The target is the zinc-ribbon domain-containing protein from Eubacterium, possibly a single domain of it.

Target sequence: MTKAAKGRRFLREESKDGIVNKKQKDHTYRGVLQEIKLQSIENSRGAPICQYVFVIRQKWRLNIFIFKGVLEHDLRQFFSPGDRVTHYKGFPIPVKRGSIGPLTVCMDCGQLVKSSAHSCPYCGCVIHLEG

Starting nanobody, numbered sequentially rather than by an antibody scheme: QVQLQESGGGLVQAGGSLRLSCAASGSTENILKTDWDRQAPGKQRELVATILWTGKANYADSVKGRFTISRDNAKNTVYLQMNSLKPEDTAVYYCNAKQLTRTGDPADYWGQGTQVTVSS

Predicted structure:
Amino acid sequence: MTKAAKGRRFLREESKDGIVNKKQKDHTYRGVLQEIKLQSIENSRGAPICQYVFVIRQKWRLNIFIFKGVLEHDLRQFFSPGDRVTHYKGFPIPVKRGSIGPLTVCMDCGQLVKSSAHSCPYCGCVIHLEG
Amino acid sequence: QVQLQESGGGLVQAGGSLRLSCAASGSTENILKTDWDRQAPGKQRELVATILWTGKANYADSVKGRFTISRDNAKNTVYLQMNSLKPEDTAVYYCNAKQLTRTGDPADYWGQGTQVTVSS
Repeated sequence: MTKAAKGRRFLREESKDGIVNKKQKDHTYRGVLQEIKLQSIENSRGAPICQYVFVIRQKWRLNIFIFKGVLEHDLRQFFSPGDRVTHYKGFPIPVKRGSIGPLTVCMDCGQLVKSSAHSCPYCGCVIHLEG
Repeated sequence: QVQLQESGGGLVQAGGSLRLSCAASGSTENILKTDWDRQAPGKQRELVATILWTGKANYADSVKGRFTISRDNAKNTVYLQMNSLKPEDTAVYYCNAKQLTRTGDPADYWGQGTQVTVSS
């Protein structure tokens, strides 16, 4: 039966390799940081930028998030495998739970900001404090 | 570009074993993880096992203790050893690799799938 003839339409626009089994839409969840990787890449103008790969475990799923940017600090100094984190929908950088130092990493732009700030002074992102 | 080829599927009696292979060819650098997914008729594709570039692995609860994912870097091949197979494991098994391209963008590649049928 072709896509149009069956009363079921949700398979019609999927690729042969399993689009029907698409991964969940992004959502906010608590998880564990499994890995963090840093590499340098070039933007379209040949300038170097940082690329960070975050692997966050939600139950048994391993989800990958990519942050690209220019930072004066190394995010690997602020994140370690095993850290308990929250992933916020739409943001590449997780927020650590439990330990609250005087500075935290903005989940949007990656800048170091005061943990007591309401919002990031660089990009306006709300600062989430995780107890 | 990465091409993935699954093999090792077939018909096996309950309690039996199979080893699936996912051979990667082409530009295989910077593969961050390789997953085995499966899809039974009329069901959504589900993640079965995953292995990261570090060798760290994780498994769906339904297969823990029975399935083992591993990697042979010299052969650019990821394996799924499936033991104590049950009729509920009957599905098409797909491998998927997530790669960072040289511009740093994520790319996903899927194999064509290999059928595993477990008879009672």

All structures and outcomes below are computed predictions that have not been verified by measurement.

## Mutant 1

Substituting L to I at position 52, in the binder's CDR2, is predicted to leave affinity about the same. L52 rests against target V55 and L62, whereas I52 meets V55 and E35 in a shifted pose. Binder W53 and L100 gain contacts with target V53 and Q51, respectively, but binder T54 loses its hydrogen bond to target E35. These changes may offset each other, and the starting design remains the baseline.

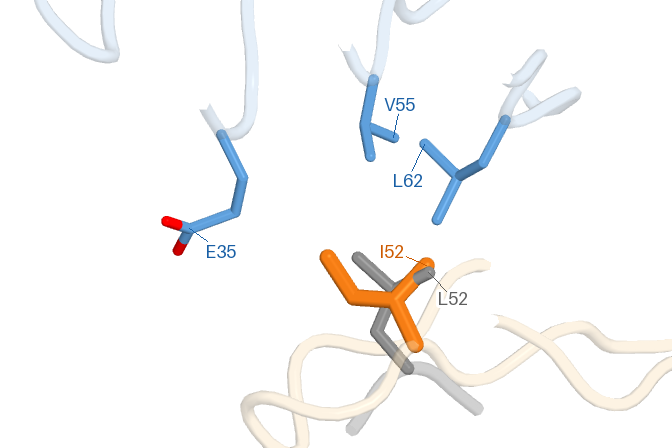
L to I at position 52 near target E35, V55 and L62, with the old side chain gray, the new one orange and target residues blue. Here and below, any dashes link polar atoms that lie close in one sampled model; the description keeps to bonds found in a majority of the models.

## Mutant 2

Together, T to N at position 54 (CDR2) and D to E at position 105 (CDR3) have little expected effect on affinity. N54 keeps the hydrogen bond to target E35, though not threonine's packing, and E105 keeps the salt bridge to target K68. Both substitutions preserve the polar chemistry, which may explain the tolerance. Neither is retained.

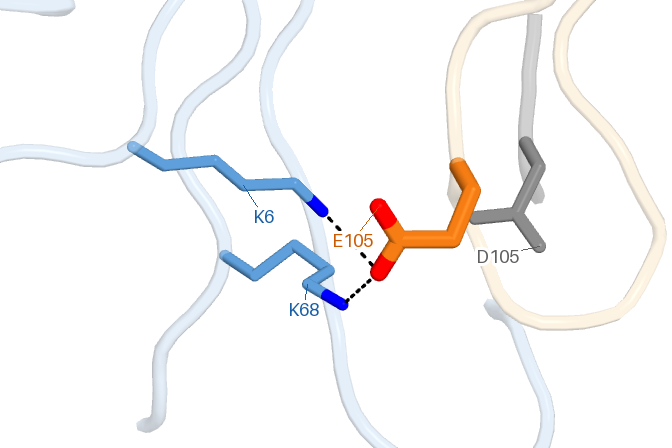
D to E at position 105, with target K6 and K68.

## Mutant 3

With K to A at position 56 (CDR2) and P to L at position 106 (CDR3), the binder is predicted to bind more tightly. A56 gives up lysine's salt bridge to target E35 and its hydrogen bond to the backbone of target Q34. Meanwhile, L106 reaches target I64, where proline made no consistent contact. Added hydrophobic burial may outweigh the lost polar bonds, but neither substitution is tested alone. Both enter the baseline.

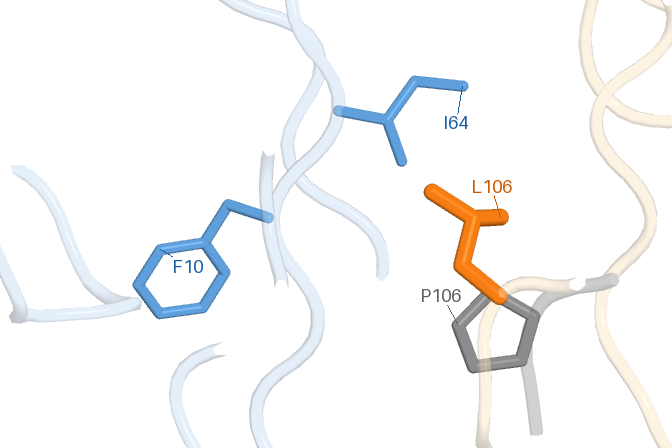
P to L at position 106, with target F10 and I64.

## Mutant 4

Changing L to F at position 32, in CDR1, is expected to reduce affinity sharply. L32 fits against target V53 and I64, while the mutant cannot be placed on the target with confidence. A rigid aromatic ring may be too bulky for this aliphatic patch. L32 stays.

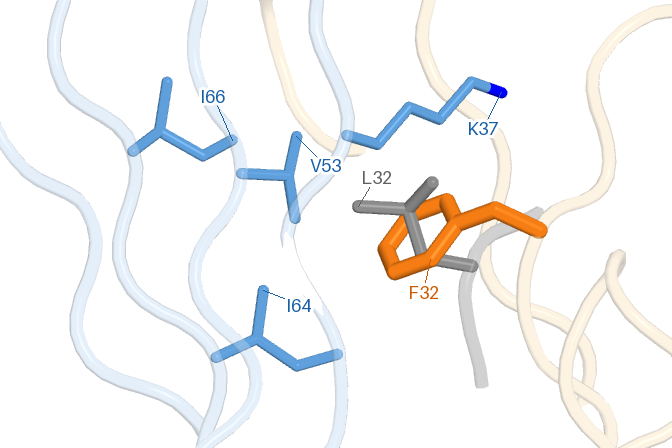
L to F at position 32, with target K37, V53, I64 and I66.

## Mutant 5

L to I at position 52, now alongside A56 and L106, is expected to enhance affinity. Both side chains lie against target V55 and L62, so the contacts do not explain the gain. Unlike in mutant 1, isoleucine keeps L62 as a partner, suggesting that the value of its branched shape depends on the surrounding residues. I52 joins the baseline.

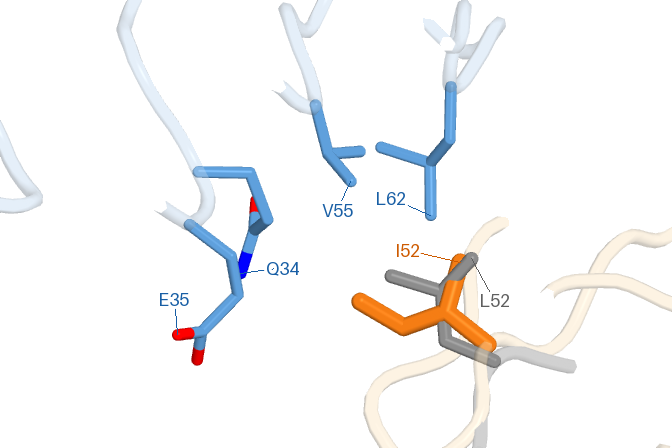
L to I at position 52, with target Q34, E35, V55 and L62.

## Mutant 6

A binder carrying D to E at position 35, in CDR1, is predicted to bind more weakly. D35 forms a salt bridge with target K23, but the glutamate loses it and only grazes target L62. The charge is unchanged, so the extra methylene probably misplaces the carboxylate. The baseline keeps D35.

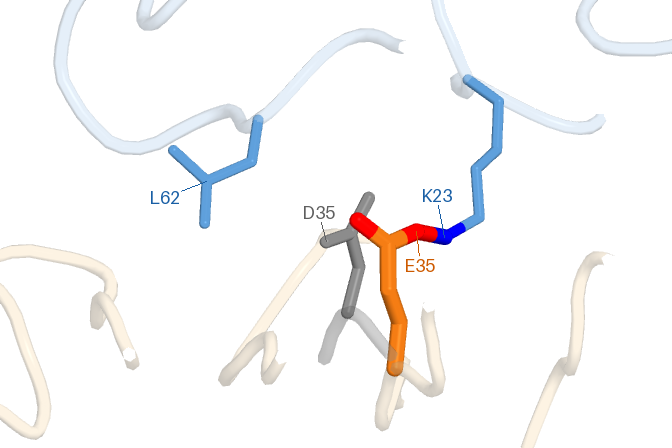
D to E at position 35, with target K23 and L62.

## Mutant 7

Replacing D with A at position 105 is expected to hurt binding. In the current baseline, this CDR3 aspartate only brushes target R9, and alanine has no persistent partner. The hydrogen bond from binder N58 to the backbone of target W60 also disappears. The slight local contact explains little, although a negative charge may be useful near basic target residues. D105 is kept.

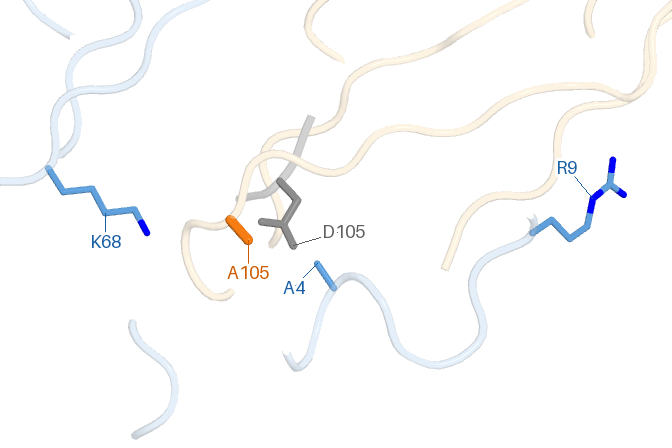
D to A at position 105, with target A4, R9 and K68.

## Mutant 8

G to L at position 104, in CDR3, is predicted to make binding much weaker. Glycine sits lightly by target Q51 and I66, whereas leucine presses against target I41, Q51 and K68 and forms a backbone hydrogen bond to K68. However, the pose shifts, breaking the salt bridge from binder D37 to target K23 and the contact of binder L100 with target Q39. The larger residue seems to gain local contacts at the expense of the overall fit, and G104 remains.

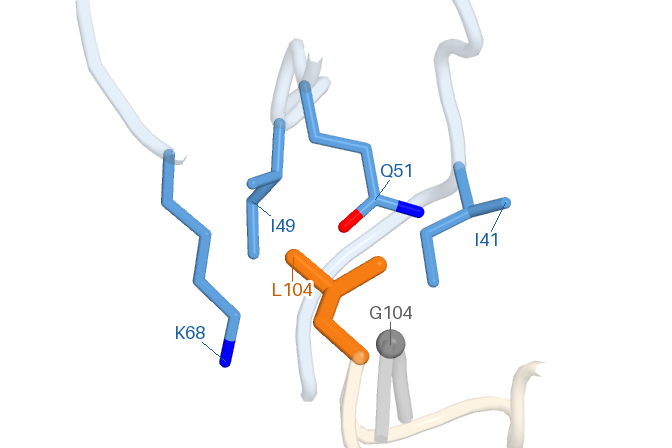
G to L at position 104, with target I41, I49, Q51 and K68.

## Mutant 9

A large drop in affinity is expected from K to Y at position 33, in CDR1. K33 lies along target L62 and I64 and donates a hydrogen bond to the L62 backbone. Tyrosine yields no reliable binding arrangement, perhaps because its ring cannot fit where a slender, flexible chain does. The substitution is discarded.

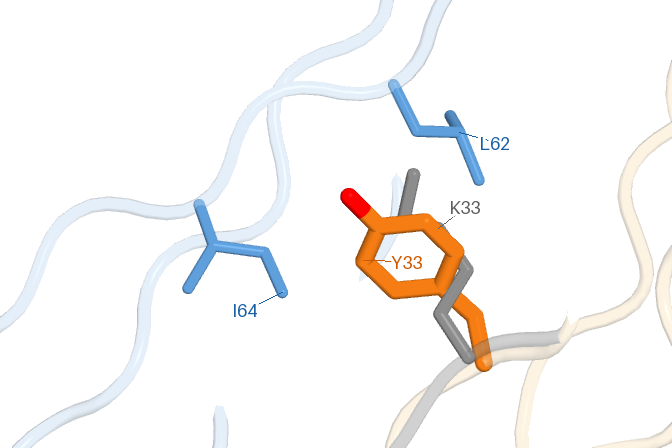
K to Y at position 33, with target L62 and I64.

## Mutant 10

The mutant with N to G at position 58, in CDR2, is predicted to bind much more tightly. N58 touches target W60 and hydrogen-bonds to its backbone, while glycine only skims target R57, W60 and L62. Nearby, binder A56 now meets target Q34, and the backbone of binder A57 hydrogen-bonds to target R57. Removing the side chain plausibly lets this stretch settle closer to the target. G58 is carried forward.

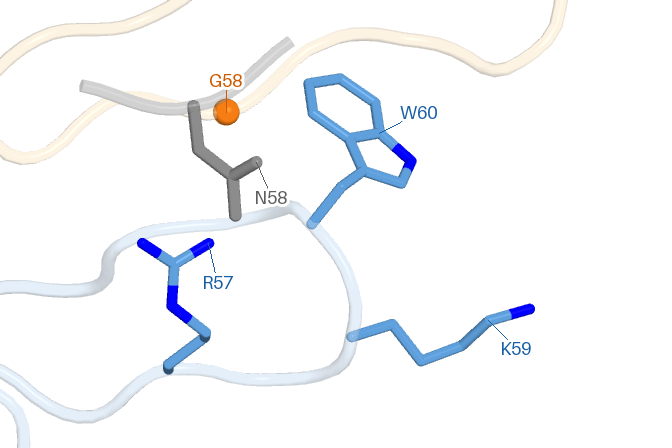
N to G at position 58, with target R57, K59 and W60.

## Mutant 11

Substituting I to G at position 52 is expected to hurt binding badly. Isoleucine's packing against target V55 and L62 shrinks to a faint contact with L62. The pose moves, and binder N30 loses its hydrogen bond to target Q39. This hydrophobic surface apparently needs a side chain to cover it, so I52 stays.

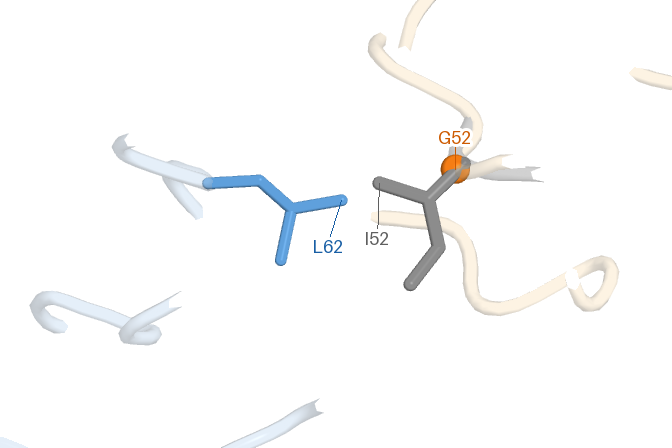
I to G at position 52 near target L62, with the old binder laid onto the new pose.

## Mutant 12

Y to F at position 109, in CDR3, leaves predicted affinity essentially unchanged. Neither ring engages the target consistently, so the hydroxyl probably contributes little. The baseline retains Y109.

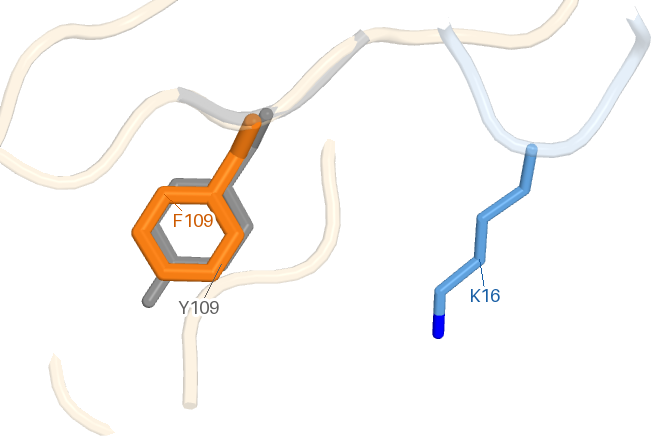
Y to F at position 109, with target K16.

## Mutant 13

With A to G at position 57, in CDR2, binding is predicted to be about as tight as before. The backbone hydrogen bond to target R57 is no longer seen, and glycine makes only marginal contact with target L62. That bond alone is therefore unlikely to account for the gain in mutant 10. A57 is kept.

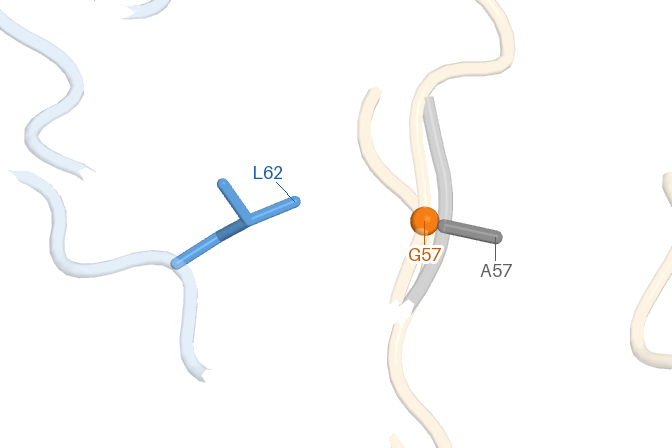
A to G at position 57, with target L62.

## Mutant 14

Combining K to R at position 33 with G to D at position 58 is expected to reduce affinity greatly. R33 preserves lysine's contacts with target L62 and I64 and adds a salt bridge to target E13. D58 leans on target R57 and W60, forming a salt bridge with R57. However, binder D35 loses its salt bridge to target K23, and binder A57 loses its backbone bond to target R57. Refilling position 58 may undo the close fit that glycine allows, but the two effects cannot be separated. Both substitutions are dropped.

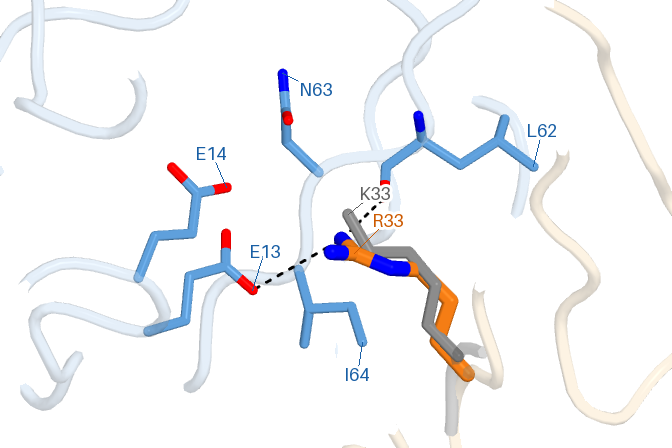
K to R at position 33, with target E13, E14, L62, N63 and I64.

## Mutant 15

No clear change in affinity is predicted for Y to F at position 59, in CDR2. Either ring makes only glancing contact with target W60, and a new contact between binder R45 and target N21 brings no evident benefit. Y59 remains.

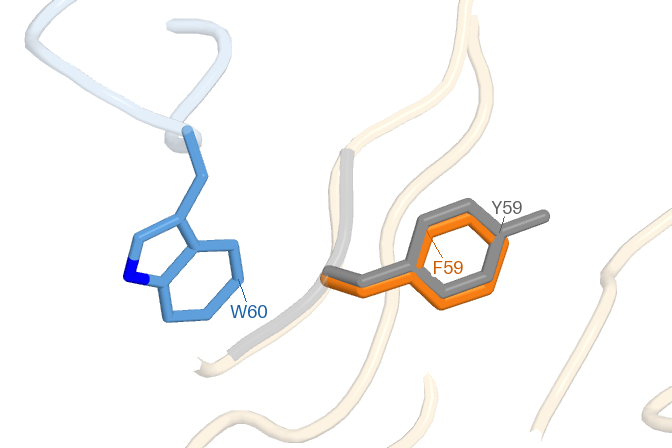
Y to F at position 59 near target W60, with the old binder laid onto the new pose.

## Mutant 16

A binder with I to Y at position 52 and A to Y at position 56 is predicted to bind far more weakly. In the baseline, I52 covers target V55 and L62, and A56 sits against target Q34. The double mutant has no dependable pose. Crowding of CDR2 is a plausible cause, though either ring or both could be responsible, and neither is adopted.

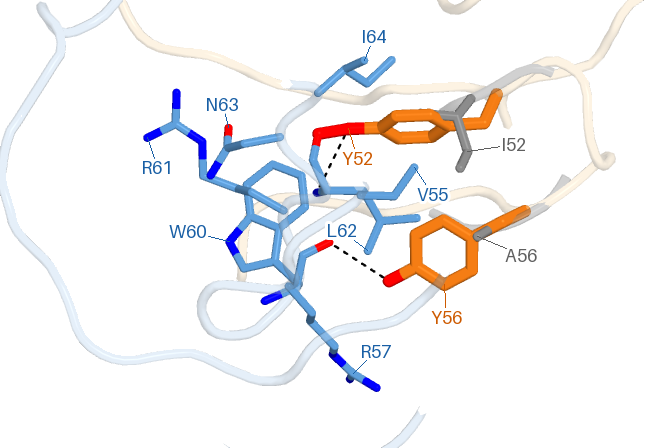
I to Y at position 52 and A to Y at position 56, with target V55, R57, W60, R61, L62, N63 and I64.

## Mutant 17

Changing K to L at position 33 is expected neither to help nor to hurt appreciably. Leucine loses the hydrogen bond to the backbone of target L62 but lies against both L62 and I64. Nonpolar contact can apparently stand in for that bond, and the positive charge seems dispensable. K33 stays in the baseline.

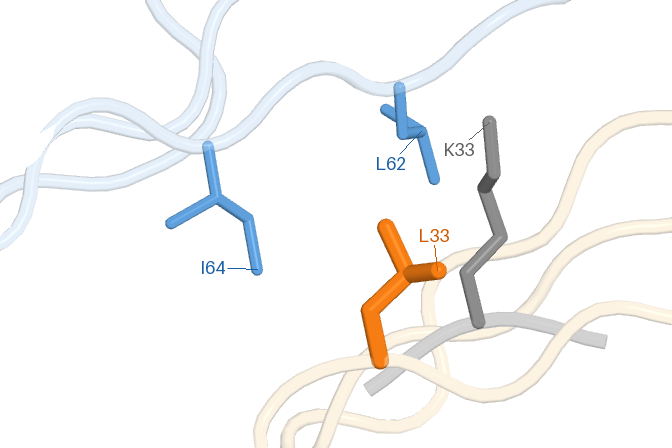
K to L at position 33, with target L62 and I64.

## Final design and target preferences

The best design is mutant 10, which carries L to I at position 52, K to A at position 56, N to G at position 58 and P to L at position 106. Its interface is modelled with confidence, and it is predicted to bind much more tightly than the starting nanobody.

Final sequence: QVQLQESGGGLVQAGGSLRLSCAASGSTENILKTDWDRQAPGKQRELVATIIWTGAAGYADSVKGRFTISRDNAKNTVYLQMNSLKPEDTAVYYCNAKQLTRTGDLADYWGQGTQVTVSS

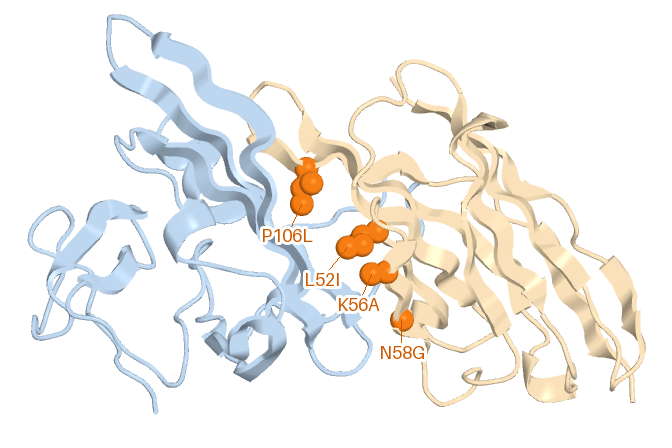
The final complex, with the target pale blue, the binder pale orange and side chains that differ from the start as orange spheres.

The predictions favor medium-sized aliphatic side chains over the target's hydrophobic strand residues V53, V55, L62 and I64. Binder L32 and I52 fill this role, as does L106, whose benefit is seen only together with A56. Binder position 33 accepts lysine or leucine against the same surface. Binder W53 spans target E35, K37, V53 and V55, and binder L100 meets target Q39, Q51 and I66, although neither position is varied.

Around this core, the predictions favor aspartate at binder position 35, which joins binder D37 in pairing with target K23, and an acidic residue over alanine at binder position 105. Glycine is preferred at binder positions 58 and 104, where room or backbone freedom seems to matter more than added contacts. The hydroxyls of binder Y59 and Y109 make little difference.

The changes to avoid in the binder are aromatic rings at position 32 or 33, paired tyrosines at 52 and 56, removal of the side chain at 52, lengthening of the acid at 35 and added bulk at 104. New salt bridges or packing are not expected to help when they displace interactions elsewhere, and losing the pairing with target K23 repeatedly accompanies weaker predicted binding.